The target was a helix-turn-helix domain-containing protein from Myxococcota.

Target sequence: MALLRPSELARVWELHPKTVYLWIREGRLPAIKTPGAQYRVRTDDARAYCEKNGLPMPREVASPAGAIAILGKASVVSRALSKACKARGTDVATWANTLEGLLAVASEAPDVVAIDAGCTDVKPADALRALQNTAATASVPVVIYDATTKSAPLAKLGAHSIIGRGETEEAVRVVVDLLDQTPNGALRR

Starting minibinder sequence: VTDEEDRQALRDLEAELARRREEFLAKYDGASEAERSRLFQEFFEIALEIHRREKAIRARMRRRRAQ

Co-folded model of the target and the binder:
């Protein structure tokens, strides 16, 4: 089970670090003490404390195998992505409404964003520009799936991969490779 | 500032985001490509600011409960 640093919990919770240390010293937040006299919090204890106290769940606790947001109406490719990611324990969020999905992604960035090239409520180019212009999401790889020849310009706008219509095996390979590359949680260390 | 004042501020921000979203959508579908890009960027920046303010309010409420 991964161990979390009190200072990083304070950052996620937007509390002063001394508040988290006080909770540990008072016995409210269970922690272990390292040989270097530093506190560490087990992920199970952090989860329980977040649930009890209405605190934001650190992503390493909520999504230990990473997170993906899939933006687009359900399709053969999007269902294959969701199934493959769920089988690996990845947290999957799907959004048929691309605008609502973009707002959710900007608020809590996943490790990968997959966007249906055919979405109509927000053009994929606008979505890609917005994610790249937002500090929290600028480094998140964006995979365009169900692409047509009209999708080619999205590569110049910084899409990580552009995957043709119905290419389920390629989409899964690309997404899984990206999820395996994503650094998960300085909090665990 | 009280918890009730913070809860009211959160409700106000939610309503503002919903209003801004509807205003944006009303313009976006009928706009040229260049205008759609501009409209989206403007709305997205507004939505991000509203989310930052909501996050700050929720953090303040957490700090009060933590005492």
């Amino acid at each position: 089970m991964a161990l979390l640093r009190p200072s990083e919990l304070a950052r996620v919770w937007e509390l002063h670090p001394k508040t988290v240390y006080l909770w540990i010293r008072e016995g409210r937040l269970p922690a272990i003490k390292t040989p270097g006299a530093q506190y560490r919090v087990r992920t199970d204890d952090a989860r329980a404390y977040c649930e009890k106290n209405g605190l934001p769940m650190p992503r390493e606790v909520a999504s230990p195998a990473g997170a993906i947001a899939i933006l687009g109406k359900a399709s053969v490719v999007s269902r294959a992505l969701s199934k493959a990611c769920k089988a690996r324990g990845t947290d999957v969020a799907t959004w048929a409404n691309t605008l609502e999905g973009l707002l959710a992604v900007a608020s809590e960035a996943p490790d990968v964003v997959a966007i249906d090239a055919g979405c109509t409520d927000v053009k994929p180019a606008d979505a890609l520009r917005a994610l790249q212009n937002t500090a929290a999401t600028a480094s998140v790889p964006v995979v365009i799936y169900d692409a047509t020849t009209k999708s080619a310009p999205l590569a110049k706008l910084g899409a990580h991969s552009i995957i043709g219509r119905g290419e389920t095996e390629e989409a899964v390979r690309v997404v899984v490779d990206l999820l395996d590359q994503t650094p998960n949680g300085a909090l665990r260390r | 500032v009280t918890d009730e004042e913070d809860r009211q501020a959160l409700r106000d921000l939610e309503a503002e985001l919903a209003r801004r979203r509807e205003e944006f959508l009303a313009k976006y579908d009928g706009a040229s490509e260049a205008e759609r890009s501009r409209l989206f960027q403007e709305f997205f920046e507004i939505a991000l600011e509203i989310h930052r303010r909501e996050k700050a309010i929720r953090a303040r409420m957490r700090r009060r409960r933590a005492q």

All structures and outcomes described here were computed, and none was measured.

## R65Q

In the R65Q variant, predicted binding was about as strong as in the starting design. Arg65, near the end of the binder's second helix, had donated a hydrogen bond to the backbone of target Asn53. The shorter, uncharged glutamine made no lasting contact, which suggested that this peripheral bond contributed little. The starting design remained the current lead.

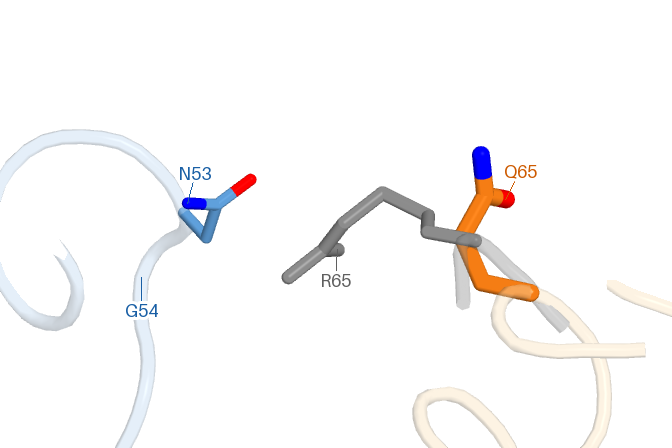
R65Q beside target Asn53 and Gly54, with the old side chain in gray, the new one in orange and target residues in blue. The close-ups each come from a single predicted structure, whose polar contacts are dashed; the discussion ignores those that don't recur across predictions.

## F40Y/F44Y

Next to the current lead, the F40Y/F44Y variant was predicted to bind far worse. Both phenylalanines lay in the binder's second helix. Phe40 had rested against target Leu99, Leu102, Val122, Asp126 and Ala130, and Phe44 against Leu102, Leu103, Ala106 and Ala130. With two tyrosines, the binder could not be placed reliably. Burying hydroxyl groups on this mostly nonpolar surface was probably costly, although the pairing left each replacement's share unknown.

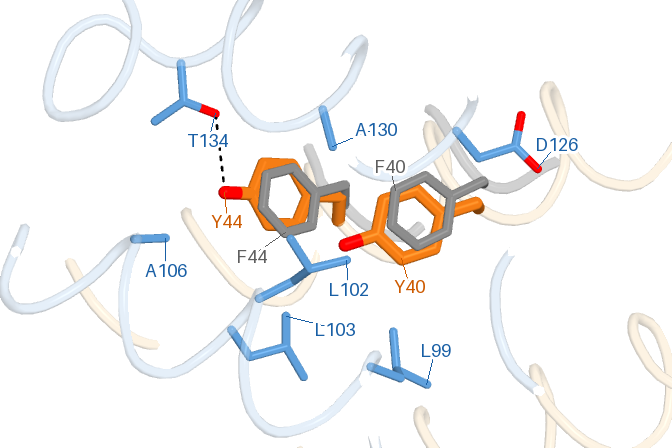
F40Y and F44Y near target Leu99, Leu102, Leu103, Ala106, Asp126, Ala130 and Thr134.

## F24L

The binder was changed by F24L, and predicted binding was impaired. Phe24, in the first helix, had touched target Leu99, whereas the smaller leucine kept no stable contact. Binder Ala47 picked up target Leu103, but binder Tyr28 lost its packing on Val122 and its hydrogen bonds to Asp126 and the Lys123 backbone. The ring may therefore have both covered Leu99 and helped position Tyr28, one turn away.

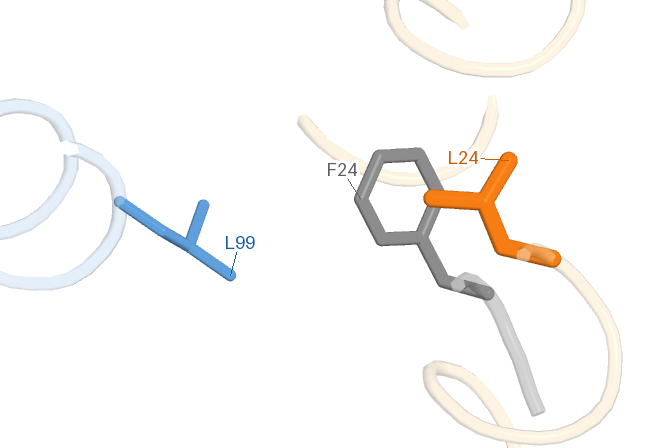
F24L beside target Leu99.

## R21Y

The R21Y variant was also expected to bind less well than the current lead. Arg21, in the binder's first helix, had lain against target Leu99, which tyrosine only grazed. Binder Tyr28 again lost its contacts with target Val122 and the Lys123 backbone. Arginine carries a flexible hydrocarbon stretch beneath its charged tip, and this may have fitted against the leucine better than a rigid ring could.

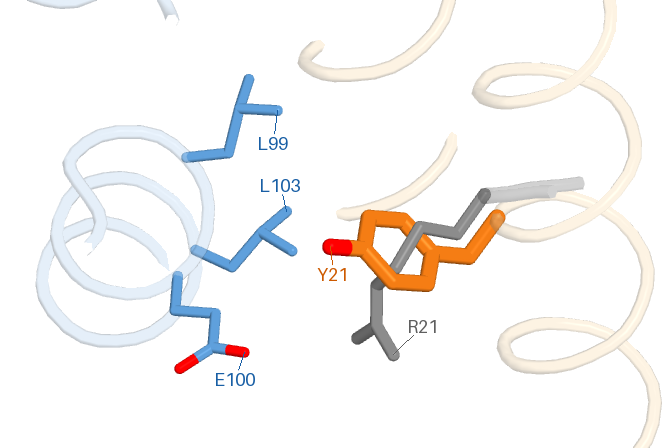
R21Y near target Leu99, Glu100 and Leu103.

## F44H

The effect of F44H on predicted binding was strongly detrimental. Binder Phe44 had occupied the nonpolar patch formed by target Leu102, Leu103, Ala106 and Ala130, and with histidine there was no dependable placement of the binder. Histidine keeps a flat ring, but its nitrogens need hydrogen-bond partners, which leucine and alanine side chains cannot supply. A ring alone was evidently not enough.

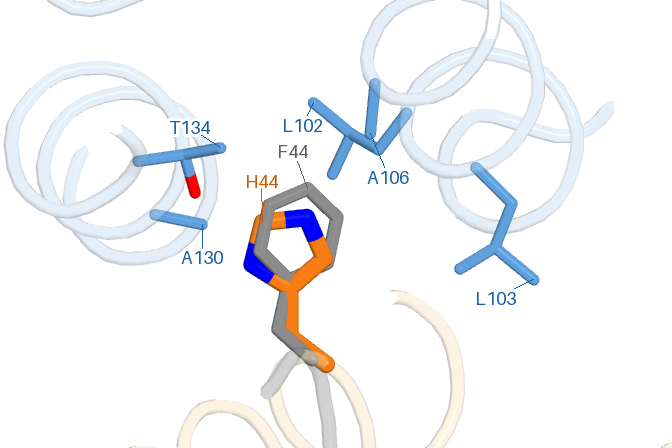
F44H near target Leu102, Leu103, Ala106, Ala130 and Thr134.

## F43Y/A66V

For F43Y/A66V, computed binding was likely about equal to that of the current lead. In the binder's second helix, Phe43 had touched target Leu99 and Leu103, and Tyr43 kept only Leu99. Near the binder's C-terminus, valine sat against target Trp23 just as alanine had. Either both replacements mattered little or their effects offset each other, and neither was kept.

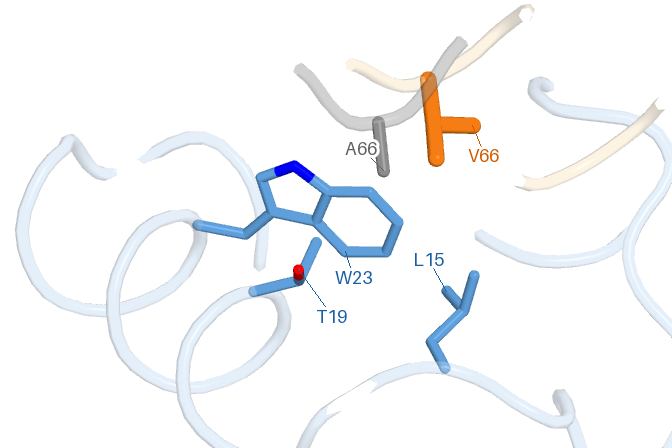
A66V, from the F43Y/A66V variant, near target Leu15, Thr19 and Trp23.

## F44K

In the F44K variant, the modelled association was much weaker than in the current lead. The packing of binder Phe44 on target Leu102, Leu103, Ala106 and Ala130 gave way to a complex with no well-defined arrangement. Lysine would have had to shed water from its charged tip to enter this patch. Together with the histidine result, this suggested that the site rejected polar groups.

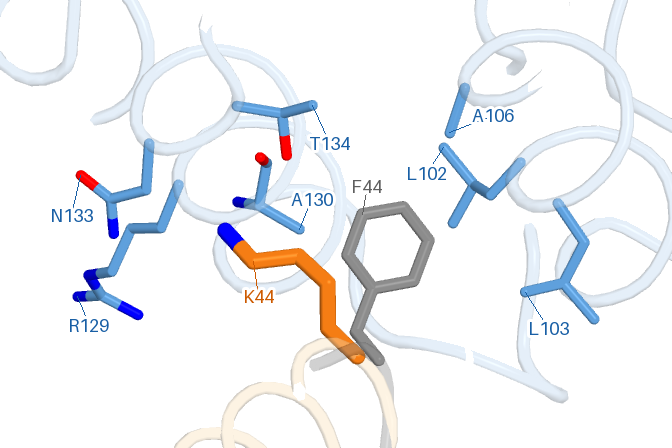
F44K, laid onto the earlier design's pose, near target Leu102, Leu103, Ala106, Arg129, Ala130, Asn133 and Thr134.

## L25F

Compared with the current lead, the L25F variant bound worse in the prediction. Both leucine and phenylalanine at this first-helix position touched target Leu99. The losses appeared far away, where binder Arg63 left target Leu15 and binder Ala66 left Trp23. The bulkier ring may have shifted how the binder sat, but the local contacts did not explain the result.

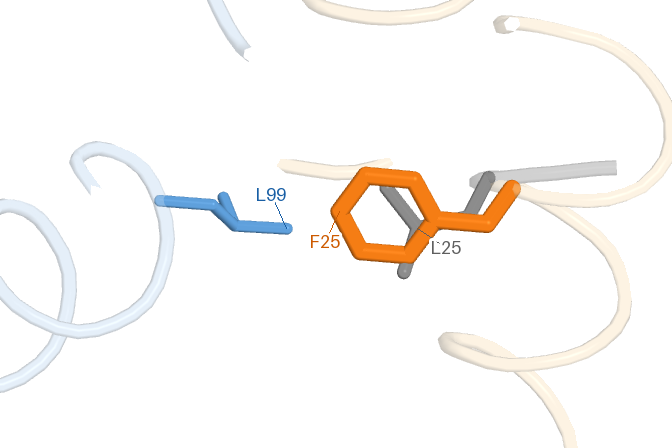
L25F beside target Leu99.

## A59N

The replacement A59N had no net effect on predicted binding. Ala59, in the binder's second helix, had packed against target Glu14, while asparagine only brushed Glu14 and Pro56. Binder Arg62 moved its hydrogen bond from the backbone of target Trp13 to that of Gly54. Farther off, binder Ala47 took over target Leu103 from Phe43, and binder Leu48 lost target Thr134. These gains and losses appeared to balance, and alanine was retained.

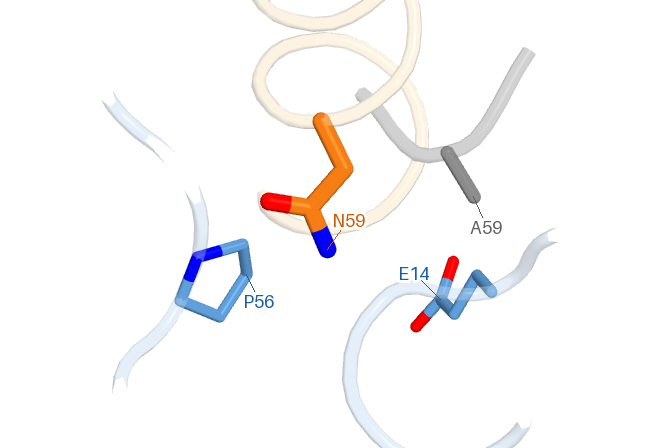
A59N beside target Glu14 and Pro56.

## F40E

The F40E variant was expected to bind the target far worse than the current lead. Binder Phe40 had been surrounded by target Leu99, Leu102, Val122, Asp126 and Ala130, but with glutamate no convincing complex emerged. Two penalties probably combined: a carboxylate would have been buried among nonpolar side chains, and it would have approached the like charge of Asp126.

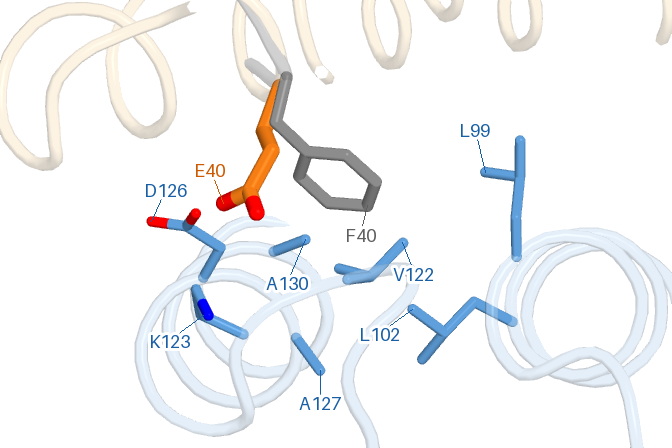
F40E, laid onto the earlier design's pose, near target Leu99, Leu102, Val122, Lys123, Asp126, Ala127 and Ala130.

## R36M/F40Y

The effect of R36M/F40Y on computed binding was severely unfavorable. Arg36, early in the binder's second helix, had only skimmed target Lys123 and Asp126, while Phe40 had filled the site beside Leu99 and Leu102. The variant's position on the target was uncertain. Since both variants containing Tyr40 fared very poorly, its hydroxyl was a reasonable suspect, but F40Y was never examined alone.

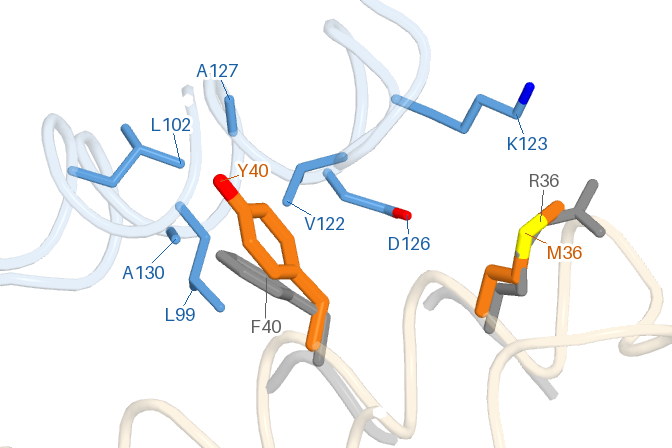
R36M and F40Y, laid onto the earlier design's pose, near target Leu99, Leu102, Val122, Lys123, Asp126, Ala127 and Ala130.

## F40M

For F40M, predicted binding was far better than that of the current lead. Methionine kept the contacts with target Leu99, Leu102, Val122 and Asp126, giving up Ala130. Binder Phe44 exchanged target Leu103 for Leu131 and Thr134, and binder Tyr28 added packing on Asp126. The salt bridge from binder Lys55 to target Glu14 was lost, as was the contact of binder Ala66 with Trp23.

Methionine is nonpolar like phenylalanine, but slimmer and more flexible, so it plausibly let its neighbors settle more snugly. This variant became the current lead.

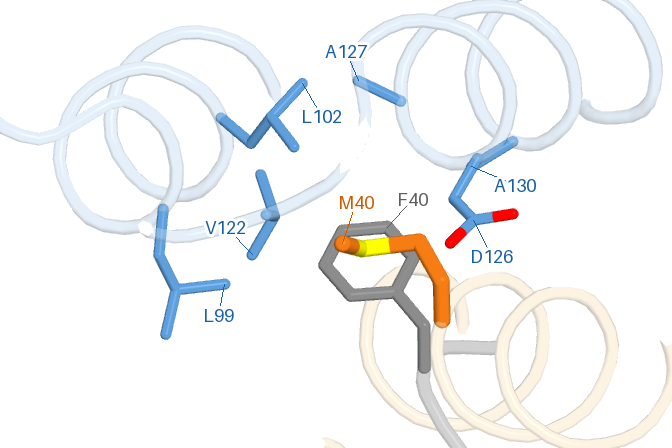
F40M near target Leu99, Leu102, Val122, Asp126, Ala127 and Ala130.

## F44I

In the F44I variant, modelled binding was about as strong as in the current lead, which now carried Met40. Binder Phe44 had packed on target Leu102, Ala106, Ala130, Leu131 and Thr134, whereas isoleucine touched this patch only lightly. Binder Glu33 gained a salt bridge to target Arg129, while binder Arg21 lost one to Glu100. Nonpolar character seemed to matter more at position 44 than a ring did, although histidine and lysine had been tried in the Phe40 background. Phe44 stayed.

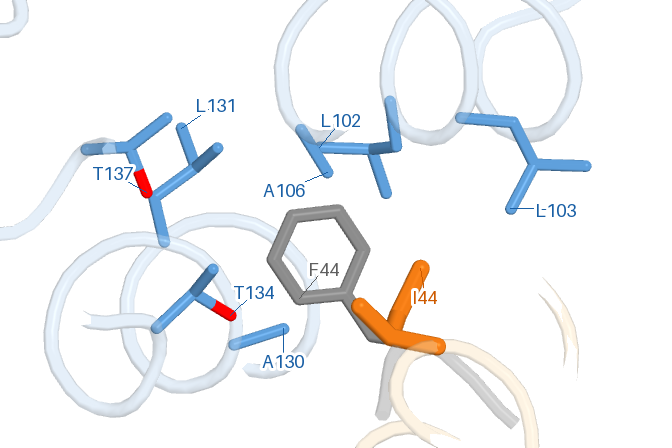
F44I near target Leu102, Leu103, Ala106, Ala130, Leu131, Thr134 and Thr137.

## H51F/A66Y

Next to the current lead, the H51F/A66Y variant was predicted to bind better. His51, in the binder's second helix, had touched target Ser107, and phenylalanine extended that contact to the nonpolar Leu103 and Ala106. Binder Ala66 had scarcely reached the target, but tyrosine packed against Leu15, Trp23 and Leu55 and hydrogen-bonded to the Asn53 backbone. Neighboring binder Gln67 also engaged target Leu15 and His16.

Both rings covered additional nonpolar surface, and the tyrosine found a polar partner as well. The gain could not be assigned to either alone, and both passed into the current lead.

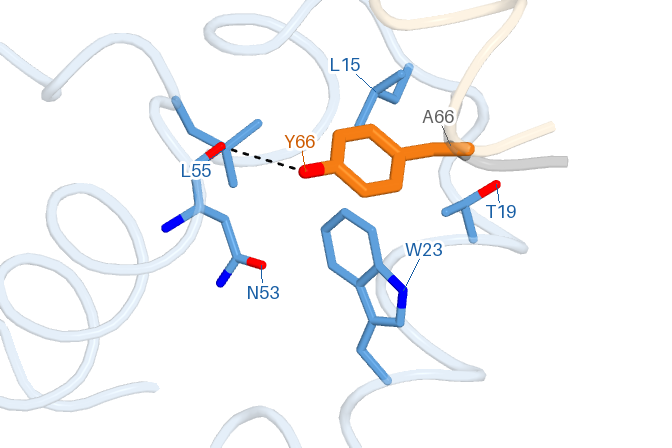
A66Y, from the H51F/A66Y variant, near target Leu15, Thr19, Trp23, Asn53 and Leu55.

## L48V

The binder was changed by L48V, and predicted binding was enhanced. Leu48, in the second helix, had touched target Ala106 and Thr134, and valine kept only Ala106. Binder Gln41 now hydrogen-bonded to Thr134, Phe44 reached target Thr137, and Lys55 bonded to the backbone of target Ser107. Some packing was lost, including binder Arg21 on Leu99 and Phe51 on Leu103. The shorter side chain may have made room for its neighbors to approach, and the variant became the current lead.

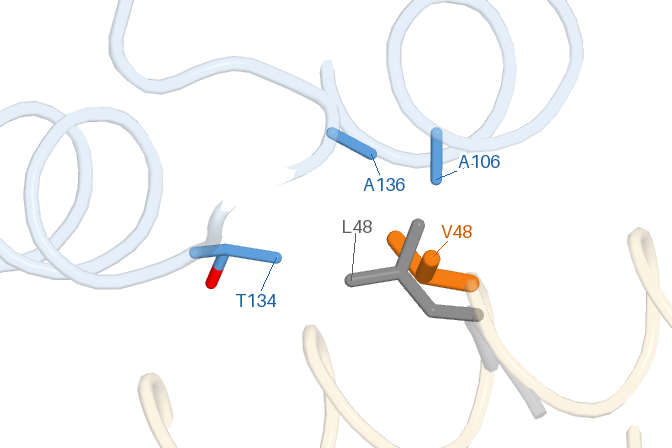
L48V near target Ala106, Thr134 and Ala136.

## E45L

The E45L variant was expected to bind about as well as the current lead. Glu45, in the binder's second helix, had been at the margin of target Asn133 and Thr134, and leucine merely grazed Thr134. The hydrogen bond from binder Gln41 to Thr134 disappeared. A nonpolar side chain seemed to offer little where it hardly met the target, and Glu45 was retained.

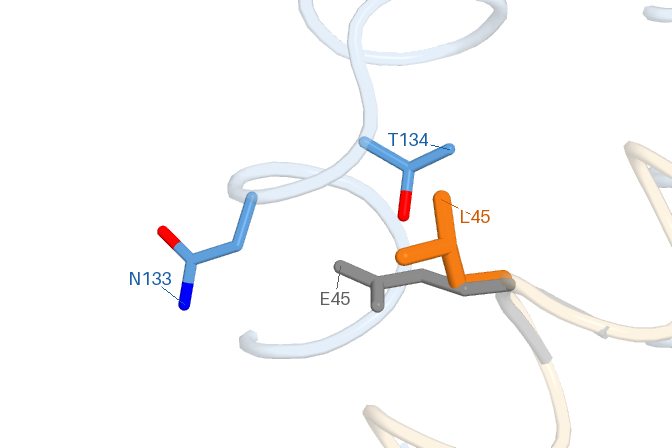
E45L beside target Asn133 and Thr134.

## What the predictions favored

The best design carried F40M/L48V/H51F/A66Y. It was predicted to bind far better than the starting design, with a confidently modelled interface.

Final sequence: VTDEEDRQALRDLEAELARRREEFLAKYDGASEAERSRLMQEFFEIAVEIFRREKAIRARMRRRRYQ

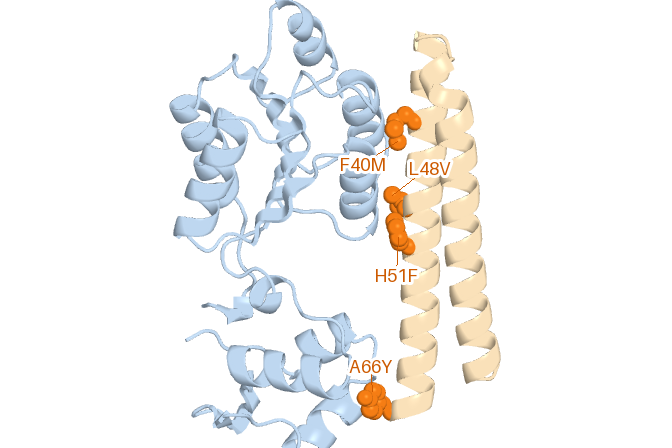
The whole final complex, with the target in pale blue, the binder in pale orange and the side chains that differ from the start as orange spheres.

Above all, the predictions favored nonpolar side chains at binder positions 40 and 44, facing the target surface around Leu99, Leu102, Ala106 and Ala130. Flexible methionine was preferred at 40, while phenylalanine or isoleucine served at 44. A compact valine suited position 48. In the first helix, Arg21, Phe24 and Leu25 were each preferred to the alternative tried, and Tyr28 supplied hydrogen bonds to target Asp126 and the Lys123 backbone.

Phe51 and Tyr66 were favored as a pair, the former against target Ala106 and Ser107, the latter on a second patch formed by Leu15, Trp23 and Leu55. The replacements tried at binder positions 45, 59 and 65 made little difference. The predictions argued most strongly against charged or polar groups at 40 and 44, and more moderately against shrinking Phe24 or placing aromatic rings at 21 and 25.